Mutating a minibinder against a YybH family protein

The target is a YybH family protein from Azovibrio restrictus.

Target sequence: MNPPAPPLFATPEDAESAFYDAIAKGDLEALMAVWSEDEEVICTHPTGQQLQGLAAIRESWRQVLATTRLQINGNRIAQWQGMLLSVHQIVEHLQVGEEITGPLQATNVFTRGPHGWRLVCRHSSAAAEPTVSEGEHRVLH

Starting binder: QSEEELEEELREIVEEFIERYKNRGIDEDELREAAEEVLEKIKEEDDEDPKQRLYSQLFLILIKLLARRRRR

Predicted complex (target, then binder):
């Protein structure tokens, strides 16, 4: 009888989808499986709190998932991918209960290791309000 | 860590949160009222890790208040 194999994320997009799916399911173990165990890891929440290391990240997400059922729909608007590193810029819309909010901005950074792609850095924050000058610039949507 | 030092640290977290998100489509008074309510609850509950709990609750407040920007 073999122990379960670590999940294999063949692409950084697969790892990223697994991250958001784990949050939606409130599945802390699936969420932590997305994070690298071989690199330094950092997660910064929109509140400005920076969490360094798997233990801090696990405890923070444990409390978040225990407090509310959160769904995050990410739309990747940019990606820079090399052989061992992928950096994604995501526009996120969040759902808590019946409330849907956004946008938030996130940067997710993945590295490729022996078991596929893993998350090493996430930074999220509220999107800035568009700066609109009369007759100069207008951001639609 | 003294009780006074913890109180000051919790207050600094709240003020930084308010400064970061005030007037981003969220009324400052509304933001402060929600954050202060959470802070008082955390002080009453004698939490094992009050800073971590505060950060988690501010995250939820941010989500809920941002949702109200989209609804009229």
């Amino acid at each position: 009888m073999n122990p379960p194999a670590p999940p294999l994320f063949a692409t950084p997009e697969d790892a990223e989808s697994a991250f958001y799916d784990a949050i939606a399911k409130g599945d802390l173990e699936a969420l932590m499986a997305v994070w690298s165990e071989d690199e330094e890891v950092i997660c910064t929440h929109p509140t400005g709190q920076q969490l360094q290391g798997l233990a801090a990240i696990r405890e923070s997400w444990r409390q978040v998932l225990a407090t509310t059922r959160l769904q995050i729909n990410g739309n990747r608007i940019a990606q820079w991918q090399g052989m061992l590193l992928s950096v994604h810029q995501i526009v996120e819309h969040l759902q808590v209960g019946e409330e849907i909010t956004g946008p938030l901005q996130a940067t997710n950074v993945f590295t490729r290791g022996p078991h596929g792609w893993r998350l090493v850095c996430r930074h999220s924050s509220a999107a800035a309000e568009p700066t609109v000058s009369e007759g100069e610039h207008r951001v639609l949507h | 860590q003294s009780e006074e030092e913890l109180e000051e640290e919790l207050r600094e977290i709240v003020e930084e949160f308010i400064e970061r998100y005030k007037n981003r489509g969220i009324d400052e008074d509304e933001l402060r009222e929600a954050a202060e309510e959470v802070l008082e609850k955390i002080k009453e509950e004698d939490d094992e890790d009050p800073k971590q709990r505060l950060y988690s609750q501010l995250f939820l407040i941010l989500i809920k208040l941002l949702a109200r920007r989209r609804r009229r």

All structures and outcomes here are predicted by a model, and none has been measured.

1. Phe59→Trp + Lys64→Leu + Arg69→Ala. Binder Phe59 rests on target Pro46 and Val64, Lys64 grazes target Glu99, and Arg69 has no lasting contact. The design is a poorer predicted binder, so the start remains the reference. The model cannot place it reliably; tryptophan may be too bulky here, though no mutation is isolated.

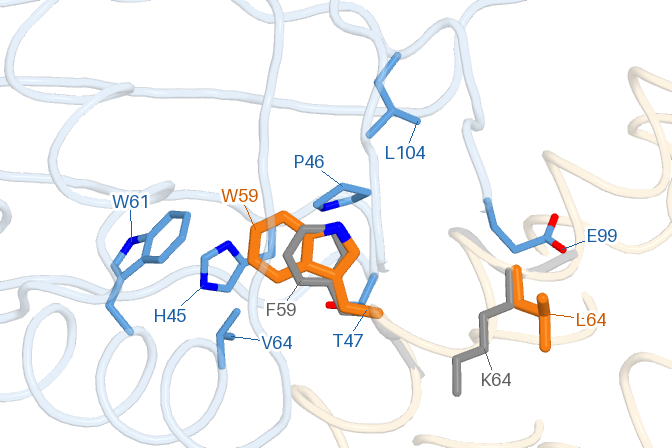
Phe59→Trp + Lys64→Leu near target Pro46, Val64 and Glu99, with old side chains gray, new ones orange and target residues blue. Only one of the repeated predictions is pictured each time, with dashes for its possible hydrogen bonds; the description keeps to bonds found in a majority of the models.

2. Ala67→Lys. The alanine lies against target Glu99 and Thr101, its backbone hydrogen-bonding to Thr101. The mutation is predicted to strengthen binding and becomes the reference. Lysine only brushes target Gly102, but binder Phe59 gains target His45, and binder Leu66 gains Gly102. A positive charge may suit nearby Glu99, although no salt bridge appears.

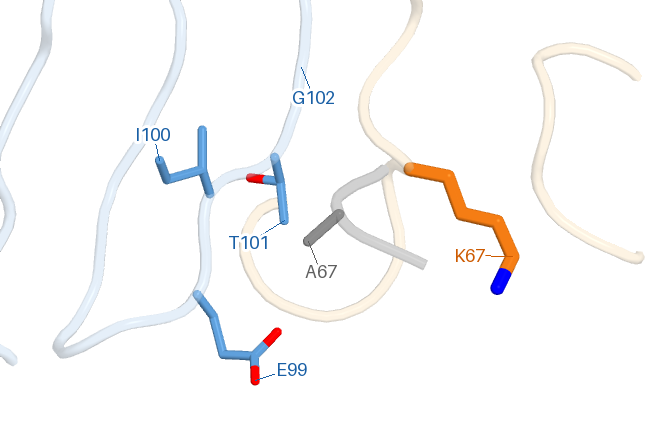
Ala67→Lys beside target Glu99, Thr101 and Gly102.

3. Asp49→Tyr + Ser56→Ala. Binder Asp49 makes no regular contact, while Ser56 hydrogen-bonds to target Gln63. By the model, this design is far less likely to bind, and it is dropped. Alanine cannot make that side-chain bond, but without a trustworthy pose the cause stays open.

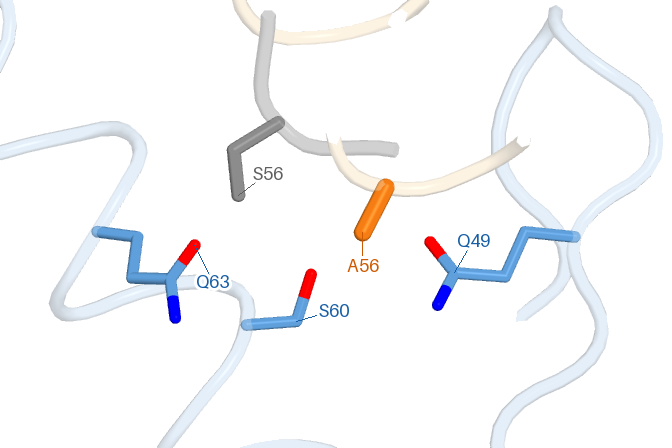
Ser56→Ala near target Ser60 and Gln63.

4. Arg24→Ala + Gln52→Ala. Binder Arg24 hydrogen-bonds to the backbone of target Ala126; Gln52 bonds to target Gln49 and leans on Ser60. The pair is predicted to destabilize the complex and is set aside. The alanines merely skim target Ala127 and Gln63, respectively. Losing both polar anchors together may be the cost.

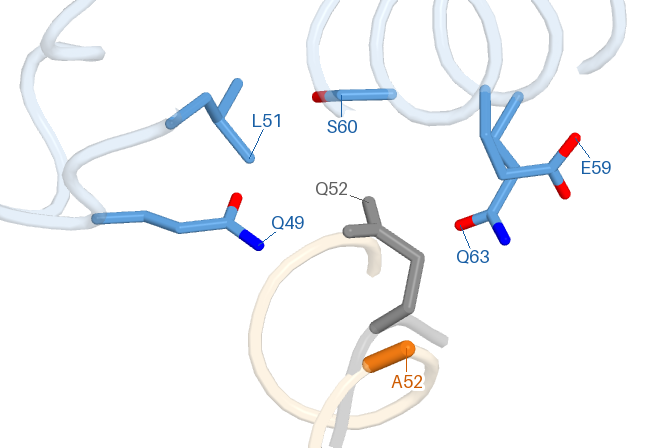
Gln52→Ala near target Gln49, Ser60 and Gln63.

5. Tyr21→Ile + Tyr55→Lys + Arg72→Glu. Binder Tyr21 packs against target Pro46 and Ala126 and hydrogen-bonds to both backbones. Tyr55 meets target Gln49, and Arg72 is free. A much weaker binder is expected, so the reference stands. No dependable pose emerges; isoleucine's lack of a hydrogen-bonding side chain is one possible cause.

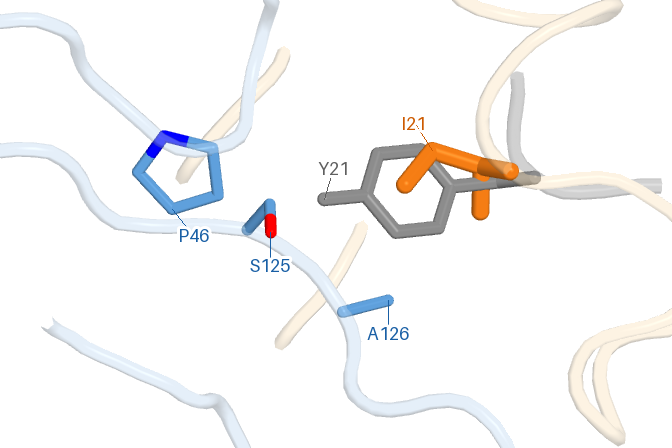
Tyr21→Ile, laid onto the earlier pose, near target Pro46 and Ala126.

6. Gln52→Glu + Tyr55→Gln + Arg68→Lys. Binder Gln52 and Tyr55 both touch target Gln49, while Arg68 contacts target Ile100 and shares a backbone hydrogen bond with Gly102. The result is a poorer predicted binder and is not kept. Glu52 and Gln55 still reach Gln49, but Lys68 disengages. The binder shifts and its Tyr21 loses the bonds to target Pro46 and Ala126, which probably matters.

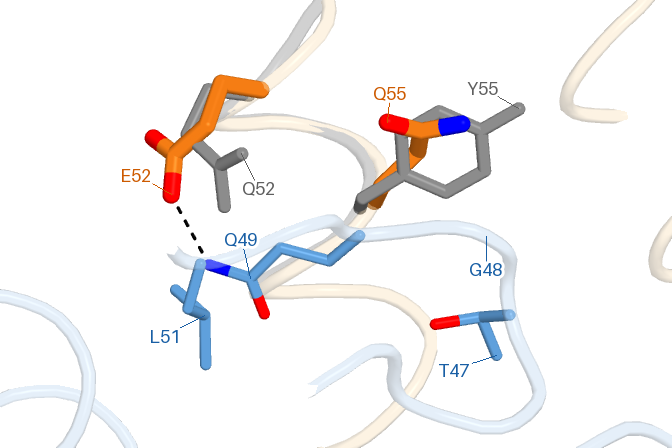
Gln52→Glu + Tyr55→Gln near target Thr47, Gly48 and Gln49, with the old binder laid onto the new pose.

7. Tyr21→Gln + Ile26→Phe + Tyr55→Asn. The binder's Tyr21 holds target Pro46 and Ala126, its Tyr55 touches target Gln49, and its Ile26 has no steady partner. The model rates this design more likely to bind, making it the reference. In a shifted pose, Gln21 keeps the Pro46 backbone bond, Phe26 covers Ala126, and Asn55 stays on Gln49. Two residues seem to share Tyr21's former job, though the credit cannot be divided.

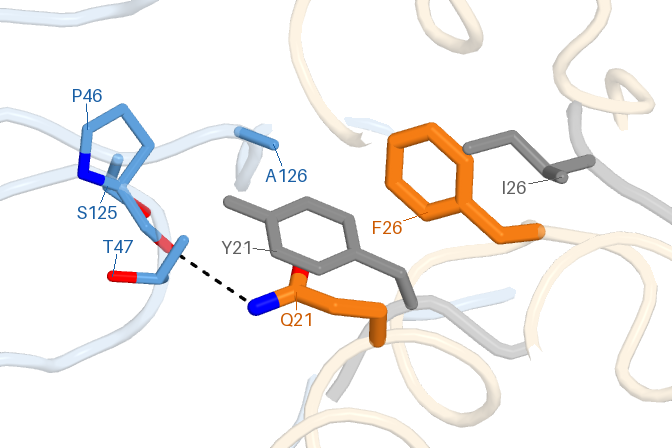
Tyr21→Gln + Ile26→Phe near target Pro46 and Ala126.

8. Arg53→Tyr + Leu60→Met + Arg69→Gln. Binder Arg53 grazes target Gln63, Leu60 sits on target Thr67 and Thr68, and Arg69 lightly touches target Pro103, Ala126, Ala127 and Glu129. These mutations are predicted to weaken binding greatly and are discarded. Tyr53 and Met60 keep their predecessors' contacts, while Gln69 skims target Ala128. Binder Gln21 trades its bond to target Pro46 for one to Thr47, but that hardly explains so large a drop.

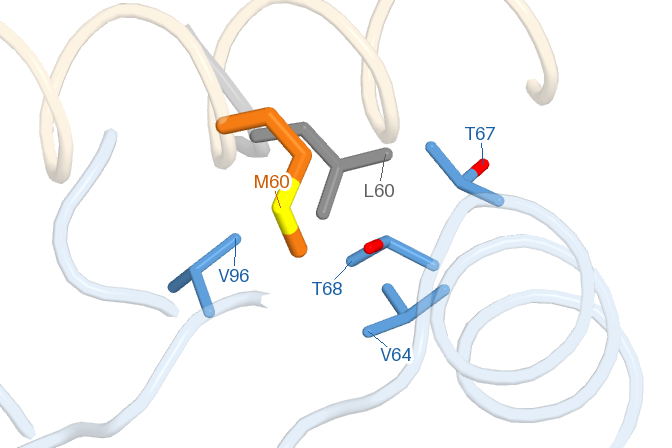
Leu60→Met beside target Thr67 and Thr68.

9. Lys67→Ala. In the reference, this binder lysine now forms a salt bridge with target Glu99. Restoring alanine is predicted to destabilize the complex, so lysine stays. Alanine keeps the backbone bond to target Thr101, and binder Arg71 picks up Glu99, apparently without compensating. Together with design 2, this suggests that the charge is useful at position 67 itself.

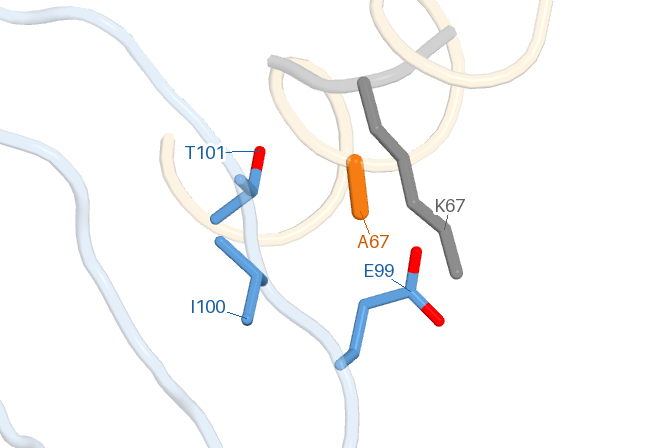
Lys67→Ala beside target Glu99 and Thr101.

10. Gln21→Leu + Ser56→Ala. Binder Gln21 hydrogen-bonds to the backbone of target Pro46, and Ser56 to target Gln63. The design is expected to be a weaker binder, leaving the reference unchanged. Both bonds disappear: Leu21 only brushes Pro46 and target Ala126, while Ala56 still rests on Gln63. As in design 5, position 21 may miss a hydrogen-bond donor.

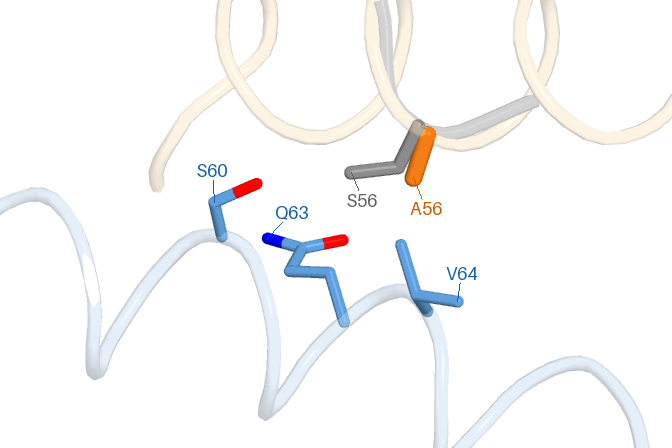
Ser56→Ala near target Gln63 and Val64.

11. Leu60→Lys. The binder's leucine packs against target Thr67 and Thr68. Lysine gives a better predicted binder and the new reference. It has little contact with either threonine, but binder Arg20 gains hydrogen bonds to target His123 and the backbones of Pro46 and Ser124. The benefit may therefore be indirect, arising from how the binder settles.

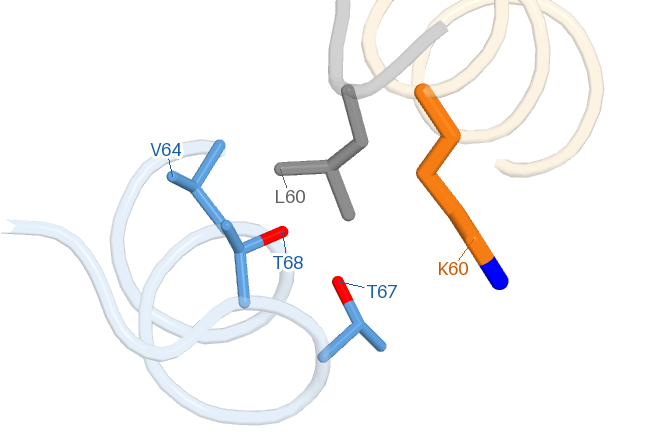
Leu60→Lys beside target Thr67 and Thr68.

12. Phe17→Tyr + Asn55→Asp. Binder Phe17 lies on target Thr47, and Asn55 on target Gln49. Predicted binding weakens sharply, and neither mutation is kept. Tyr17 stays on Thr47 and Asp55 adds a hydrogen bond to it, but binder Phe59 and Leu62 lose it. Burying a charge or an extra hydroxyl here may cost more than the bond returns.

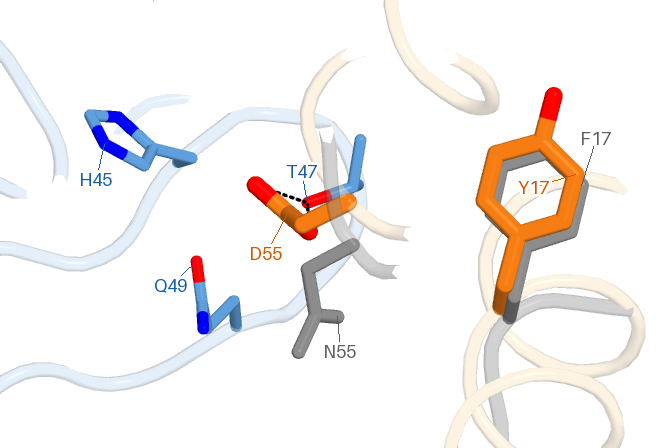
Asn55→Asp + Phe17→Tyr around target His45, Thr47 and Gln49.

13. Arg24→His + Ser56→Leu. Binder Arg24 touches target Ala126 and Ala128 and makes a backbone bond with Glu129; Ser56 now only grazes target Gln63 and Thr67. Predicted binding is about the same, so the reference holds. His24 bonds to the Ala126 backbone and Leu56 packs on target Gln63 and Val64, perhaps offsetting binder Phe59's loss of target Pro46.

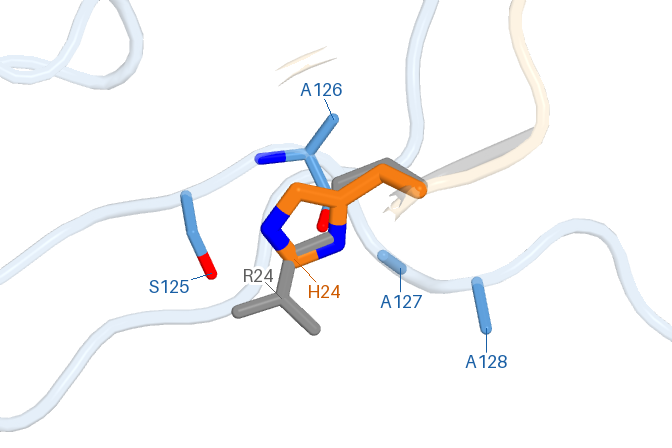
Arg24→His beside target Ala126 and Ala128.

14. Phe17→Leu + Leu62→Gln + Arg70→Tyr. Binder Phe17 and Leu62 cover target Thr47, with Leu62 also on Pro46. Arg70 lies along target Ile100 and Thr101, bonding to the Ile100 backbone. This is a far poorer predicted binder and goes no further. It docks differently: Leu17 disengages, Gln62 keeps only Thr47, and Tyr70 moves to target Ala126 and Ala127. Thinning the nonpolar cover over Pro46 and Thr47 plausibly contributes.

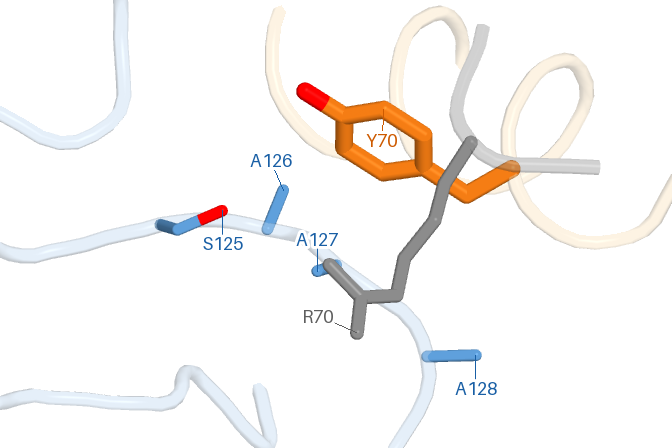
Arg70→Tyr near target Ala126 and Ala127, with the old binder laid onto the new pose.

15. Glu16→Arg. The binder's glutamate has no persistent target contact. The model finds binding about as likely as before, and glutamate is retained. Arginine just reaches target Gly48, so this position probably sits too near the edge for charge to matter.

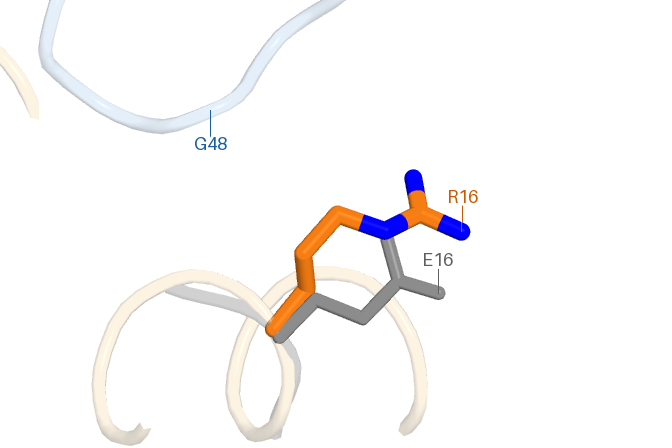
Glu16→Arg near target Gly48.

16. Ile13→Met + Ser56→Ala. Binder Ile13 makes no steady contact, and Ser56 skims target Gln63 and Thr67. The design is expected to be a stronger binder and becomes the reference. Met13 brushes target Gln49, while Ala56 nestles against target Gln63, Val64 and Thr67. Unlike in designs 3 and 10, serine has no hydrogen bond to give up, which may explain the difference, although the accompanying mutations differ too.

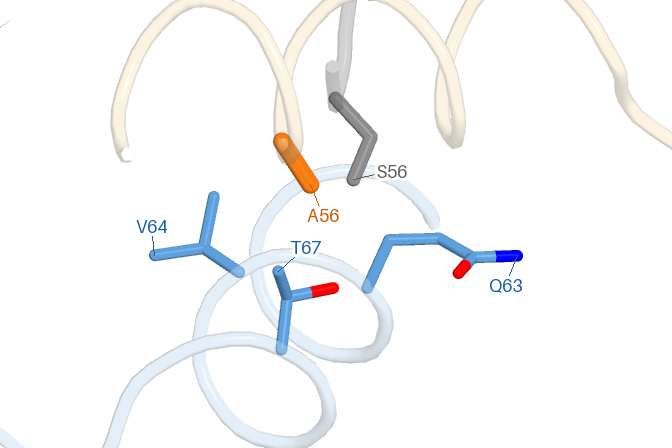
Ser56→Ala against target Gln63, Val64 and Thr67.

17. Met13→His + Gln57→His. Binder Met13 lightly touches target Gln49, and Gln57 does the same with target Thr67. By the model, the design is less likely to bind, and it is dropped. His13 loses contact and His57 packs on Thr67. The likelier cost lies elsewhere, as binder Arg20 loses its bonds to target Pro46, His123 and Ser124.

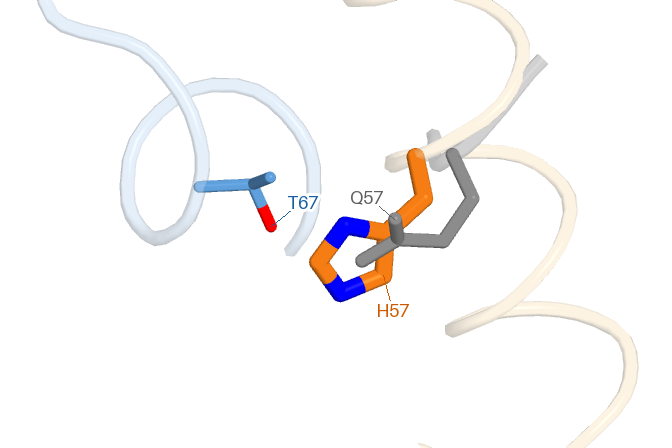
Gln57→His beside target Thr67.

18. Asp49→Tyr + Gln52→Ala. Binder Asp49 now sits close to the like-charged target Glu59; Gln52 touches Glu59 and hydrogen-bonds to target Ser60. The pair is predicted to stabilize the complex and forms the new reference. Tyr49 packs on Glu59, and Ala52 on Glu59 and target Gln63. Relieved repulsion is a plausible reason, since Asp49 had no such neighbor in design 3. Both mutations appeared in poorer predicted binders earlier, so context seems important.

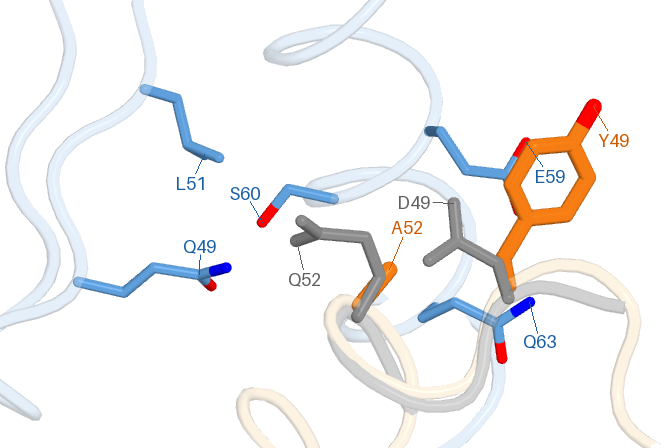
Gln52→Ala + Asp49→Tyr near target Glu59, Ser60 and Gln63.

19. Glu16→Leu + Arg70→Glu. Binder Glu16 now rests on target Gly48, while Arg70 touches target Thr101 and bonds to the Ile100 backbone. Predicted stability is essentially unchanged, and the reference stays. Leu16 keeps Gly48, and Glu70 keeps Thr101 while bonding to the backbone of target Gly102. One backbone partner apparently substitutes for another.

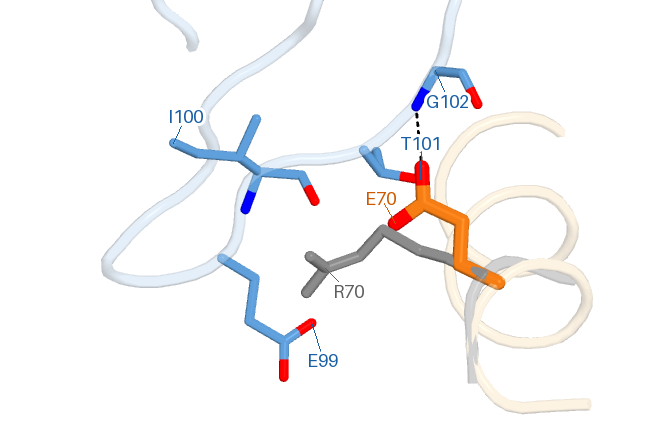
Arg70→Glu near target Ile100, Thr101 and Gly102.

Design 18 is the best overall, a far better predicted binder than the start, with a confidently modelled interface. It carries Ile13→Met + Tyr21→Gln + Ile26→Phe + Asp49→Tyr + Gln52→Ala + Tyr55→Asn + Ser56→Ala + Leu60→Lys + Ala67→Lys.

Final binder: QSEEELEEELREMVEEFIERQKNRGFDEDELREAAEEVLEKIKEEDDEYPKARLNAQLFKILIKLLKRRRRR

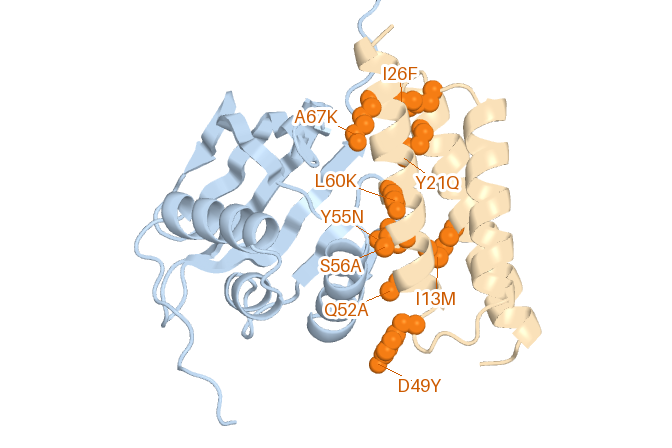
The final complex, with the target pale blue, the binder pale orange and side chains that differ from the start as orange spheres.

The predictions favor a binder that covers target Pro46 and Thr47 with nonpolar side chains, here Phe17, Leu58, Phe59 and Leu62. Around these, they favor hydrogen-bond donors at binder positions 20, 21 and 24, which reach the target backbone at Pro46, Ser124 and Ala126, and a neutral polar residue at 55.

Against the target helix spanning Glu59 to Thr67, the preferred combination is binder Tyr49, small residues at 52 and 56, and Lys60. Binder Lys67 suits target Glu99, while positions 16 and 70 appear to tolerate either charge. The two lysines have the clearest support, since each was tested alone.

On the less certain evidence of combined mutations, the predictions argue against an aliphatic residue at binder position 21, a charge at 55, an acid beside target Glu59, and disturbing the nonpolar cover over target Pro46 and Thr47.